The binder covers a loop-rich surface of phosphoribosylglycinamide formyltransferase from Bacteroidota. The site runs from a short helix bearing lysine, tyrosine and aspartate, across a largely hydrophobic loop, to a nonpolar patch beside an acidic loop. The 65-residue minibinder meets it with two helices and the loops at either end of its chain.

Target sequence: MKKIAIFASGGGTNAEAIMNHFEQTKDVEVVLILSNRKSAYVLERAKNHGVPTYVFSKSELYDNPQTVVEVLKDYGVDFIALAGFMCLVPKAITSGWAGRIVNIHPALLPKFAGQGMYGENVHRAVVAAGESESGITIHYVNDKYDDGDIIFQARCELSPTDTPEDVATKIHTLEQKNYARVIEGLLR

Starting design: QWPPTLGEWRRYRKQARERAEALQAQLRALRALVKERYAGDPERQKELEDAVDAADDEVDKMHVQ

Predicted complex (target, then binder):
């Protein structure tokens, strides 16, 4: 049994897609949803799926990350997926799960990767740049930053009249189609 | 040059993470100082802790996964 923890800061639609994907599997299980915000809607989604949750503060994560590390160990977490998680993942976690942490970014990295490039800010930047395509990138989160950190990319075409909301919808479709499937491939 | 190469992107991520970690360490030290120095003035302590928390939120925007 491979055990997944998901970190999220907000609505958690990608976290829910992962929970749905593994709901009926026998060899992979989502065992924990973690958030830095007690108000994050992902916690309600976790409750509805019968998945345990853990809420931590930023000061807990940054100043005393061993508390979070111990929770992850107590749940037997083998693999970590970031799903709209806005905090820095501390070295205690990246070293403890080296090679076993992934993130999804709503652009074709290395494009649109800089400061402030999160959520719909990415889609606004893509539209403002006049891009003819957008996409998703699934990549490892580690402290080595080496070749092979990009695992998967998927593309969608953009119309010249697409709004940021139109781009967001297309990206959301790619995320729901691919993130959980790619994670499953890494675990098998 | 834009967009960056994959190597430039990886270097940027590493540097952004290192800068964010350094700033968070400074904010942790400042928060401890505020708690100690203003323990006798809870209204002032809260005001300063709120300012530190706001700075911490800005640091979150600086890193990339």
């Amino acid at each position: 049994m491979k055990k997944i923890a998901i970190f999220a800061s907000g609505g958690g639609t990608n976290a829910e897609a992962i929970m749905n994907h593994f709901e009926q599997t026998k060899d992979v299980e989502v065992v924990l949803i973690l958030s830095n915000r007690k108000s994050a809607y992902v916690l309600e989604r976790a409750k509805n799926h019968g998945v345990p949750t853990y809420v931590f503060s930023k000061s807990e994560l940054y100043d005393n990350p061993q508390t979070v590390v111990e929770v992850l160990k107590d749940y037997g977490v083998d693999f970590i997926a970031l799903a709209g998680f806005m905090c820095l993942v501390p070295k205690a976690i990246t070293s403890g799960w080296a090679g076993r942490i992934v993130n999804i970014h709503p652009a074709l990295l290395p494009k649109f990767a800089g400061q402030g490039m999160y959520g719909e800010n990415v889609h606004r930047a893509v539209v403002a740049a006049g891009e003819s395509e957008s996409g998703i990138t699934i990549h490892y989160v580690n402290d080595k930053y080496d070749d092979g950190d990009i695992i998967f990319q998927a593309r969608c075409e953009l119309s010249p009249t697409d709004t940021p909301e139109d781009v967001a919808t297309k990206i959301h479709t790619l995320e729901q189609k691919n993130y959980a499937r790619v994670i499953e491939g890494l675990l098998r | 040059q834009w967009p960056p190469t994959l190597g430039e992107w990886r270097r940027y991520r590493k540097q952004a993470r290192e800068r964010a970690e350094a700033l968070q360490a400074q904010l942790r030290a400042l928060r401890a100082l505020v708690k100690e120095r203003y323990a006798g003035d809870p209204e002032r302590q809260k005001e300063l802790e709120d300012a530190v928390d706001a700075a911490d939120d800005e640091v979150d925007k600086m890193h990339v996964q």

All structures and outcomes here are computed rather than measured, with each effect judged by comparing predicted interfaces. Every mutant is built on, and compared with, the best design so far, called the template.

## Mutant 1: D56S

D56S, in the binder's second helix, is computed to be favorable. The aspartate only grazes target K58 and Y62, whereas the serine hydrogen-bonds to K58 through both its side chain and its backbone. A small hydroxyl probably fits this spot better than a carboxylate. Elsewhere, binder R13 gains a salt bridge with target D147. This mutant becomes the template.

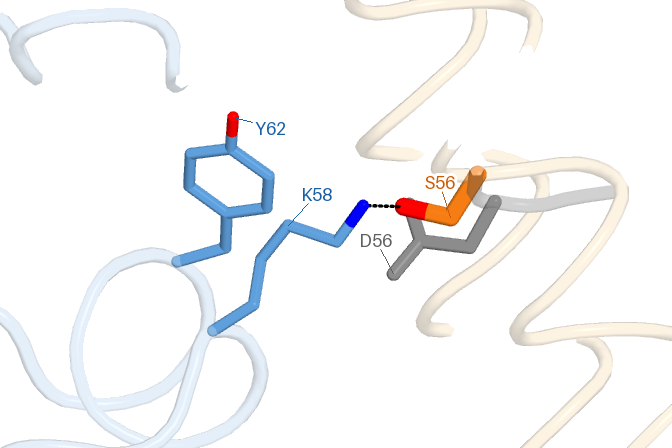
D56S beside target K58 and Y62, with the old side chain in gray, the new one in orange and target residues in blue. These views use one predicted model apiece and draw its polar contacts as dashes; the description keeps to bonds found in a majority of the models.

## Mutant 2: R13H, E21Q, H63L

Together, R13H and E21Q in the first helix and H63L in the C-terminal loop are computed to be strongly unfavorable. Salt bridges from binder R13 to target D147 and from binder E21 to target K91 give way to simple packing. The leucine also loses the histidine's contacts with target C87 and L88. Any of these losses could contribute, and the template stands.

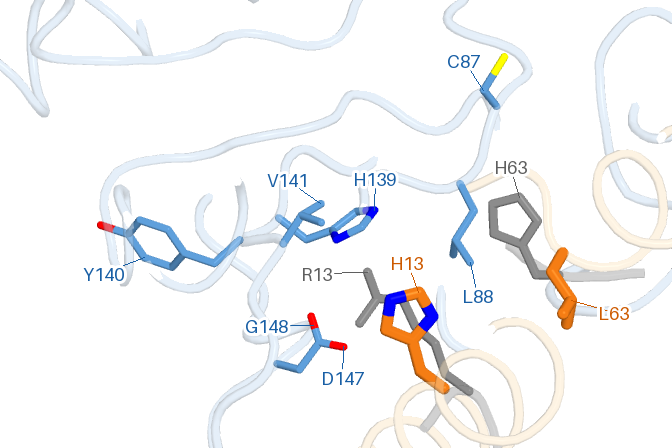
R13H and H63L, with target C87, L88, H139, D147 and G148.

## Mutant 3: R13K

Although it preserves the charge, R13K is computed to be unfavorable. The arginine pairs with target D147, while the lysine merely brushes target H139. This suggests that the position needs the reach or broad hydrogen-bonding head of arginine as well as a positive charge. The template keeps R13.

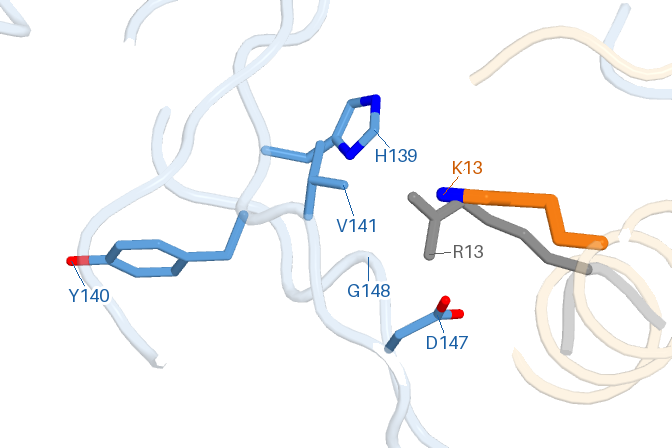
R13K among target H139, Y140, V141, D147 and G148.

## Mutant 4: P3D, Y12S, H63L

The combination of P3D, Y12S and H63L is computed to be unfavorable. In the binder's N-terminal loop, aspartate retains little of the proline's contact with target K111. In the first helix, serine falls short of target G114, where the tyrosine rests. Binder L63 touches target L88 but not C87, and nearby binder Q65 leaves target L82 and N103. Thinner packing is a plausible cause, though no single mutation can be blamed. None is kept.

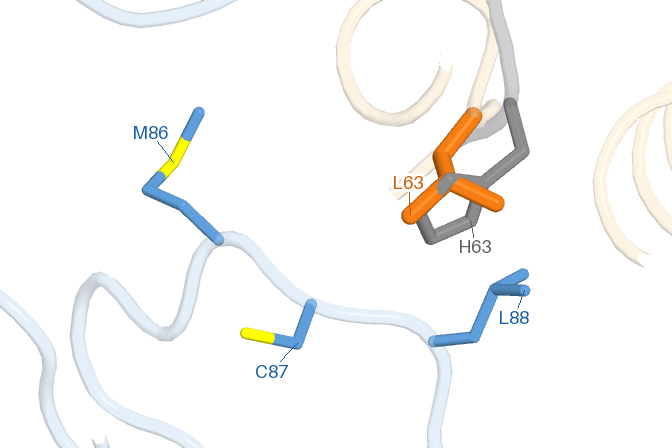
H63L next to target M86, C87 and L88.

## Mutant 5: P3V, P4Q, R28N

P3V and P4Q in the N-terminal loop, joined by R28N in the first helix, are computed to be favorable. The valine lies against target P110 instead of K111, while the glutamine largely gives up P110. The asparagine forfeits the arginine's salt bridge with target D63 and its hydrogen bond to the backbone of target Y62. Binder R13 also loses its bridge to target D147.

Against these losses, binder W9 gains packing with target H139, D149 and I150. A better-seated tryptophan may compensate, but the contacts do not clearly explain the result. All three mutations enter the template.

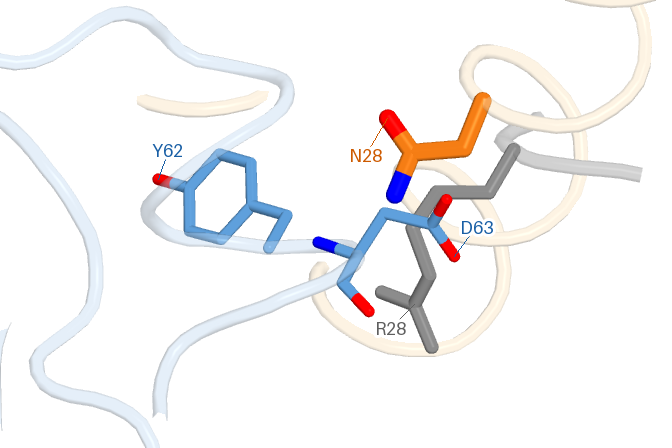
R28N facing target Y62 and D63.

## Mutant 6: D60P

Near the end of the second helix, D60P is computed to be strongly unfavorable. Proline still touches target M86 and C87, but it cannot reproduce the aspartate's salt bridge with target K58 or hydrogen bond to target Y62. Losing these polar links likely accounts for much of the cost, and proline may also strain the helix. Binder D60 stays.

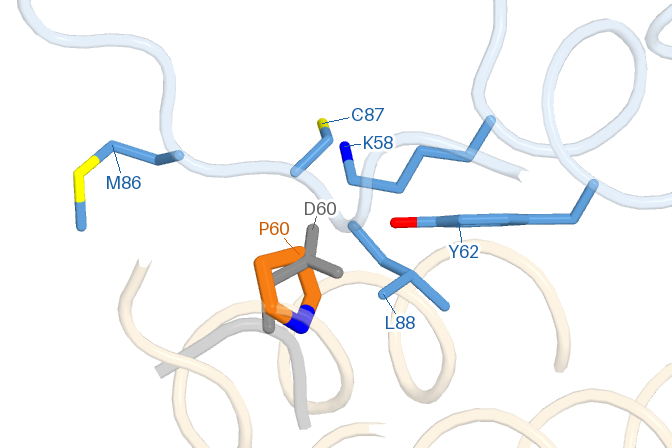
D60P surrounded by target K58, Y62, M86, C87 and L88.

## Mutant 7: D57F

One helical turn earlier, D57F is computed to be unfavorable. The aspartate forms salt bridges with target R37 and K58, whereas the phenylalanine makes only glancing contact with K58. An aromatic ring appears to be a poor exchange for a negative charge beside these basic residues, and the mutation is dropped.

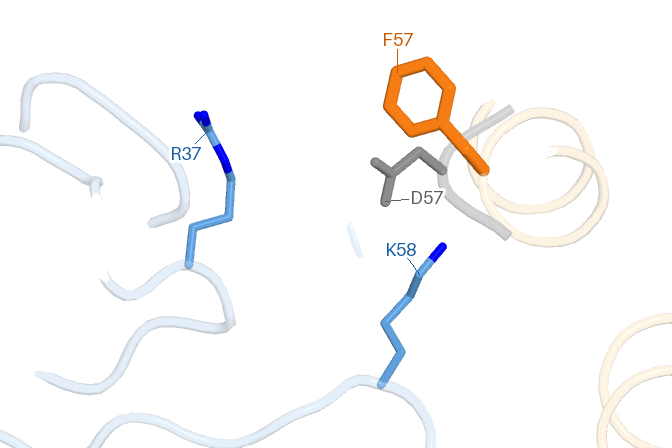
D57F opposite target R37 and K58.

## Mutant 8: Q4M, W9M, D57Q

The mutant carrying Q4M, W9M and D57Q is computed to be strongly unfavorable. Binder M4 picks up target A113. In the first helix, binder M9 touches target L109, P110 and A113 but misses H139, D149 and I150, which the tryptophan reaches. Neutral glutamine at binder position 57 loses the bridges to target R37 and K58. Both reduced coverage and lost charge pairing may matter, and the template is unchanged.

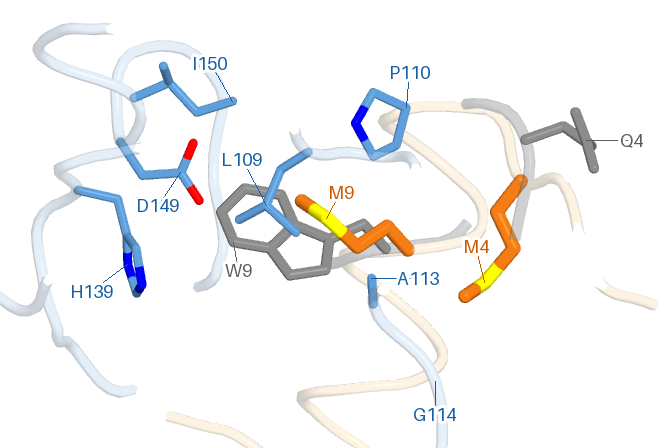
W9M and Q4M, with target L109, P110, A113, H139, D149 and I150.

## Mutant 9: D57L

D57L is computed to be unfavorable. Leucine is close to aspartate in shape, yet it cannot form the salt bridges with target R37 and K58 and scarcely meets the lysine. Alongside the phenylalanine result, this points to the missing charge more than to bulk. The template retains D57.

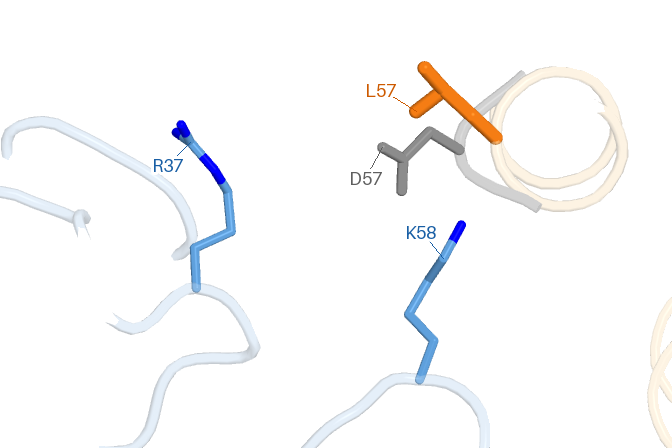
D57L near target R37 and K58.

## Mutant 10: H63M

In the C-terminal loop, H63M is computed to be unfavorable and is not carried forward. The histidine lies against target C87 and L88 and hydrogen-bonds to the C87 backbone. Methionine keeps only the L88 contact, and binder Q65 loses its hydrogen bond to the backbone of target F85. This target loop seems to need a polar partner for its backbone despite its hydrophobic side chains, a reading consistent with both H63L mutants.

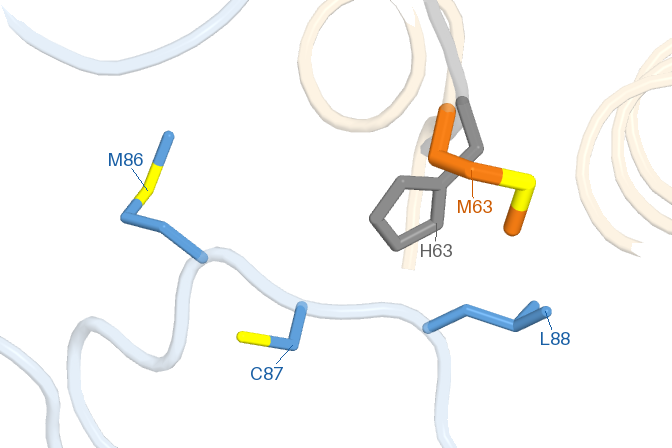
H63M alongside target M86, C87 and L88.

## Mutant 11: V3M, W9M, R17I

Combining V3M, W9M and R17I is computed to be strongly unfavorable. Binder M3 loses the valine's contact with target P110, and binder M9 covers only target L109 and P110, much less than the tryptophan spans. Midway along the first helix, isoleucine trades the arginine's hydrogen bond to the backbone of target V89 for packing against target L88. W9M is a suspect because it also occurs in mutant 8, but it is never tested alone. The template stands.

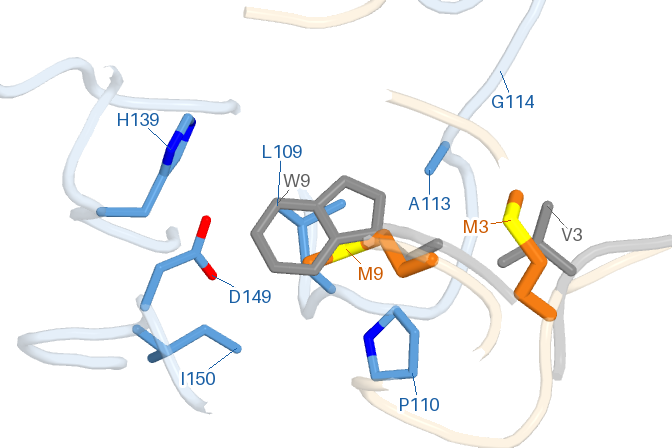
W9M and V3M, with target L109, P110, A113, H139, D149 and I150.

## Mutant 12: N28S

N28S, in the first helix, is computed to be favorable. The asparagine only skims target Y62 and D63, while the serine hydrogen-bonds to D63, probably because its short side chain places the hydroxyl well. Farther away, binder R10 gains hydrogen bonds to the backbone of target Y145 and D147, and binder W9 exchanges target D149 and I150 for G148, so the benefit may not be wholly local. Serine joins the template.

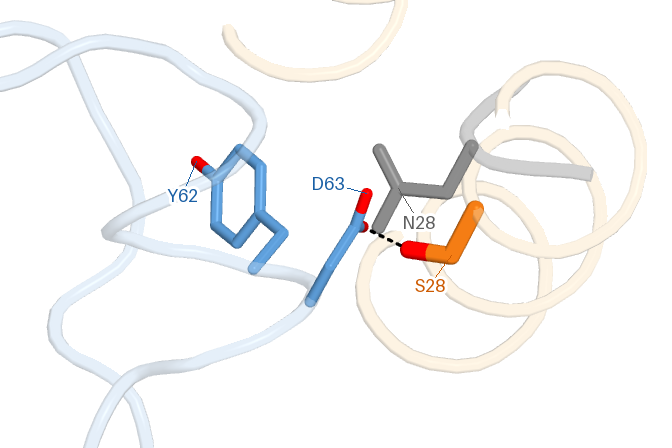
N28S beside target Y62 and D63.

## Mutant 13: R17H, Q24I, D60S

As a set, R17H, Q24I and D60S are computed to be strongly unfavorable. The first-helix mutations both add packing, binder H17 with target Y145 and binder I24 with target L88. Binder S60 hydrogen-bonds to the backbone of target M86 but abandons the aspartate's links to target K58 and Y62. Binder R10 and R13 also lose polar contacts with the acidic loop. The loss at position 60 echoes D60P, although its share cannot be separated here. None of the mutations is kept.

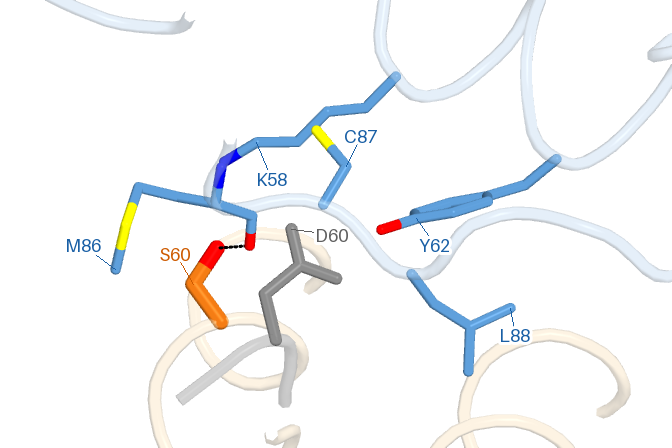
D60S with target K58, Y62, M86, C87 and L88.

## Mutant 14: V3P

Restoring the starting proline with V3P is computed to be roughly neutral. Either residue makes only faint contact with target P110, and proline also brushes target A113. The position looks peripheral in this template, which suggests that valine alone does not explain the gain in mutant 5. Binder V3 remains.

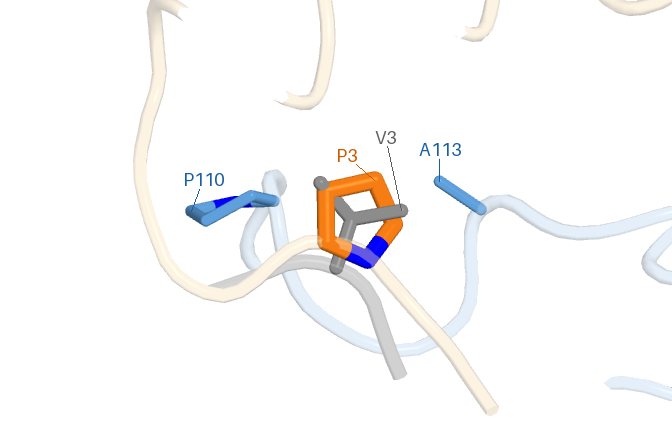
V3P near target P110 and A113.

## Mutant 15: D60H

On its own, D60H is computed to be strongly unfavorable. Histidine sits against target M86 and C87 and hydrogen-bonds to the M86 backbone, but the salt bridge with target K58 and hydrogen bond to target Y62 disappear. Proline, serine and histidine all share that loss, making it a likelier explanation than helix strain alone. The template keeps its aspartate.

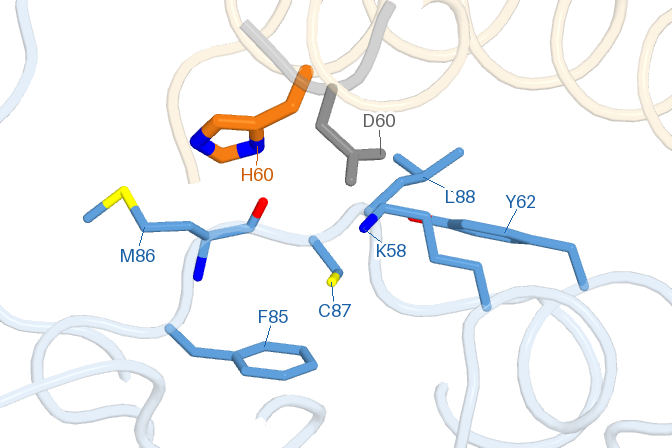
D60H among target K58, Y62, F85, M86, C87 and L88.

## The resulting design

The best design is mutant 12, which differs from the start by P3V, P4Q, R28S and D56S. It is computed to be far more favorable than the starting design, and its interface is predicted with confidence.

Final sequence: QWVQTLGEWRRYRKQARERAEALQAQLSALRALVKERYAGDPERQKELEDAVDAASDEVDKMHVQ

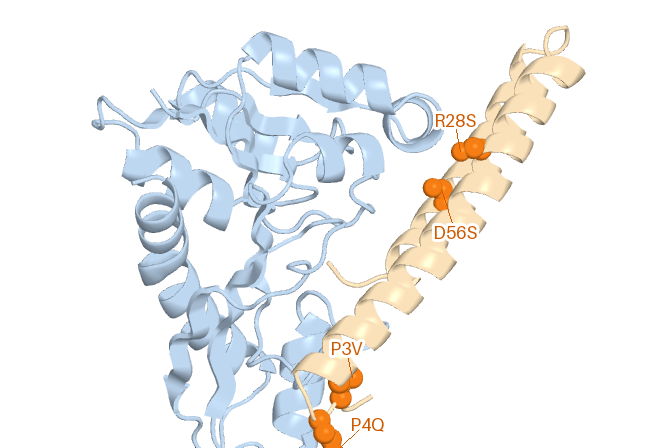
The whole final complex, with the target in pale blue, the binder in pale orange and side chains that differ from the start as orange spheres.

## What this target wants from a binder

The predictions favor acidic and small polar side chains around the target's short helix. Binder D60, linking target K58 and Y62, has the strongest support, followed by binder D57, which also pairs with K58. Serine is preferred to aspartate at binder position 56 and to asparagine at position 28, hydrogen-bonding to target K58 and D63 respectively.

Along the hydrophobic loop, they favor binder H63, which combines packing with a backbone hydrogen bond. At the acidic loop, arginine does better than lysine at binder position 13. A broad aromatic at binder position 9 appears to suit the patch around target L109 and A113, though the evidence for binder W9, Y12, R17 and E21 comes only from combined mutations. Binder R10 and Q65 hydrogen-bond to the target backbone in the model but are untested, while binder position 3 accepts valine or proline.

The predictions argue against removing the negative charge at binder positions 57 or 60, shortening R13, or placing a purely hydrophobic side chain at position 63. Shrinking W9 also looks risky, and added packing is not expected to make up for losing the polar contacts of D60.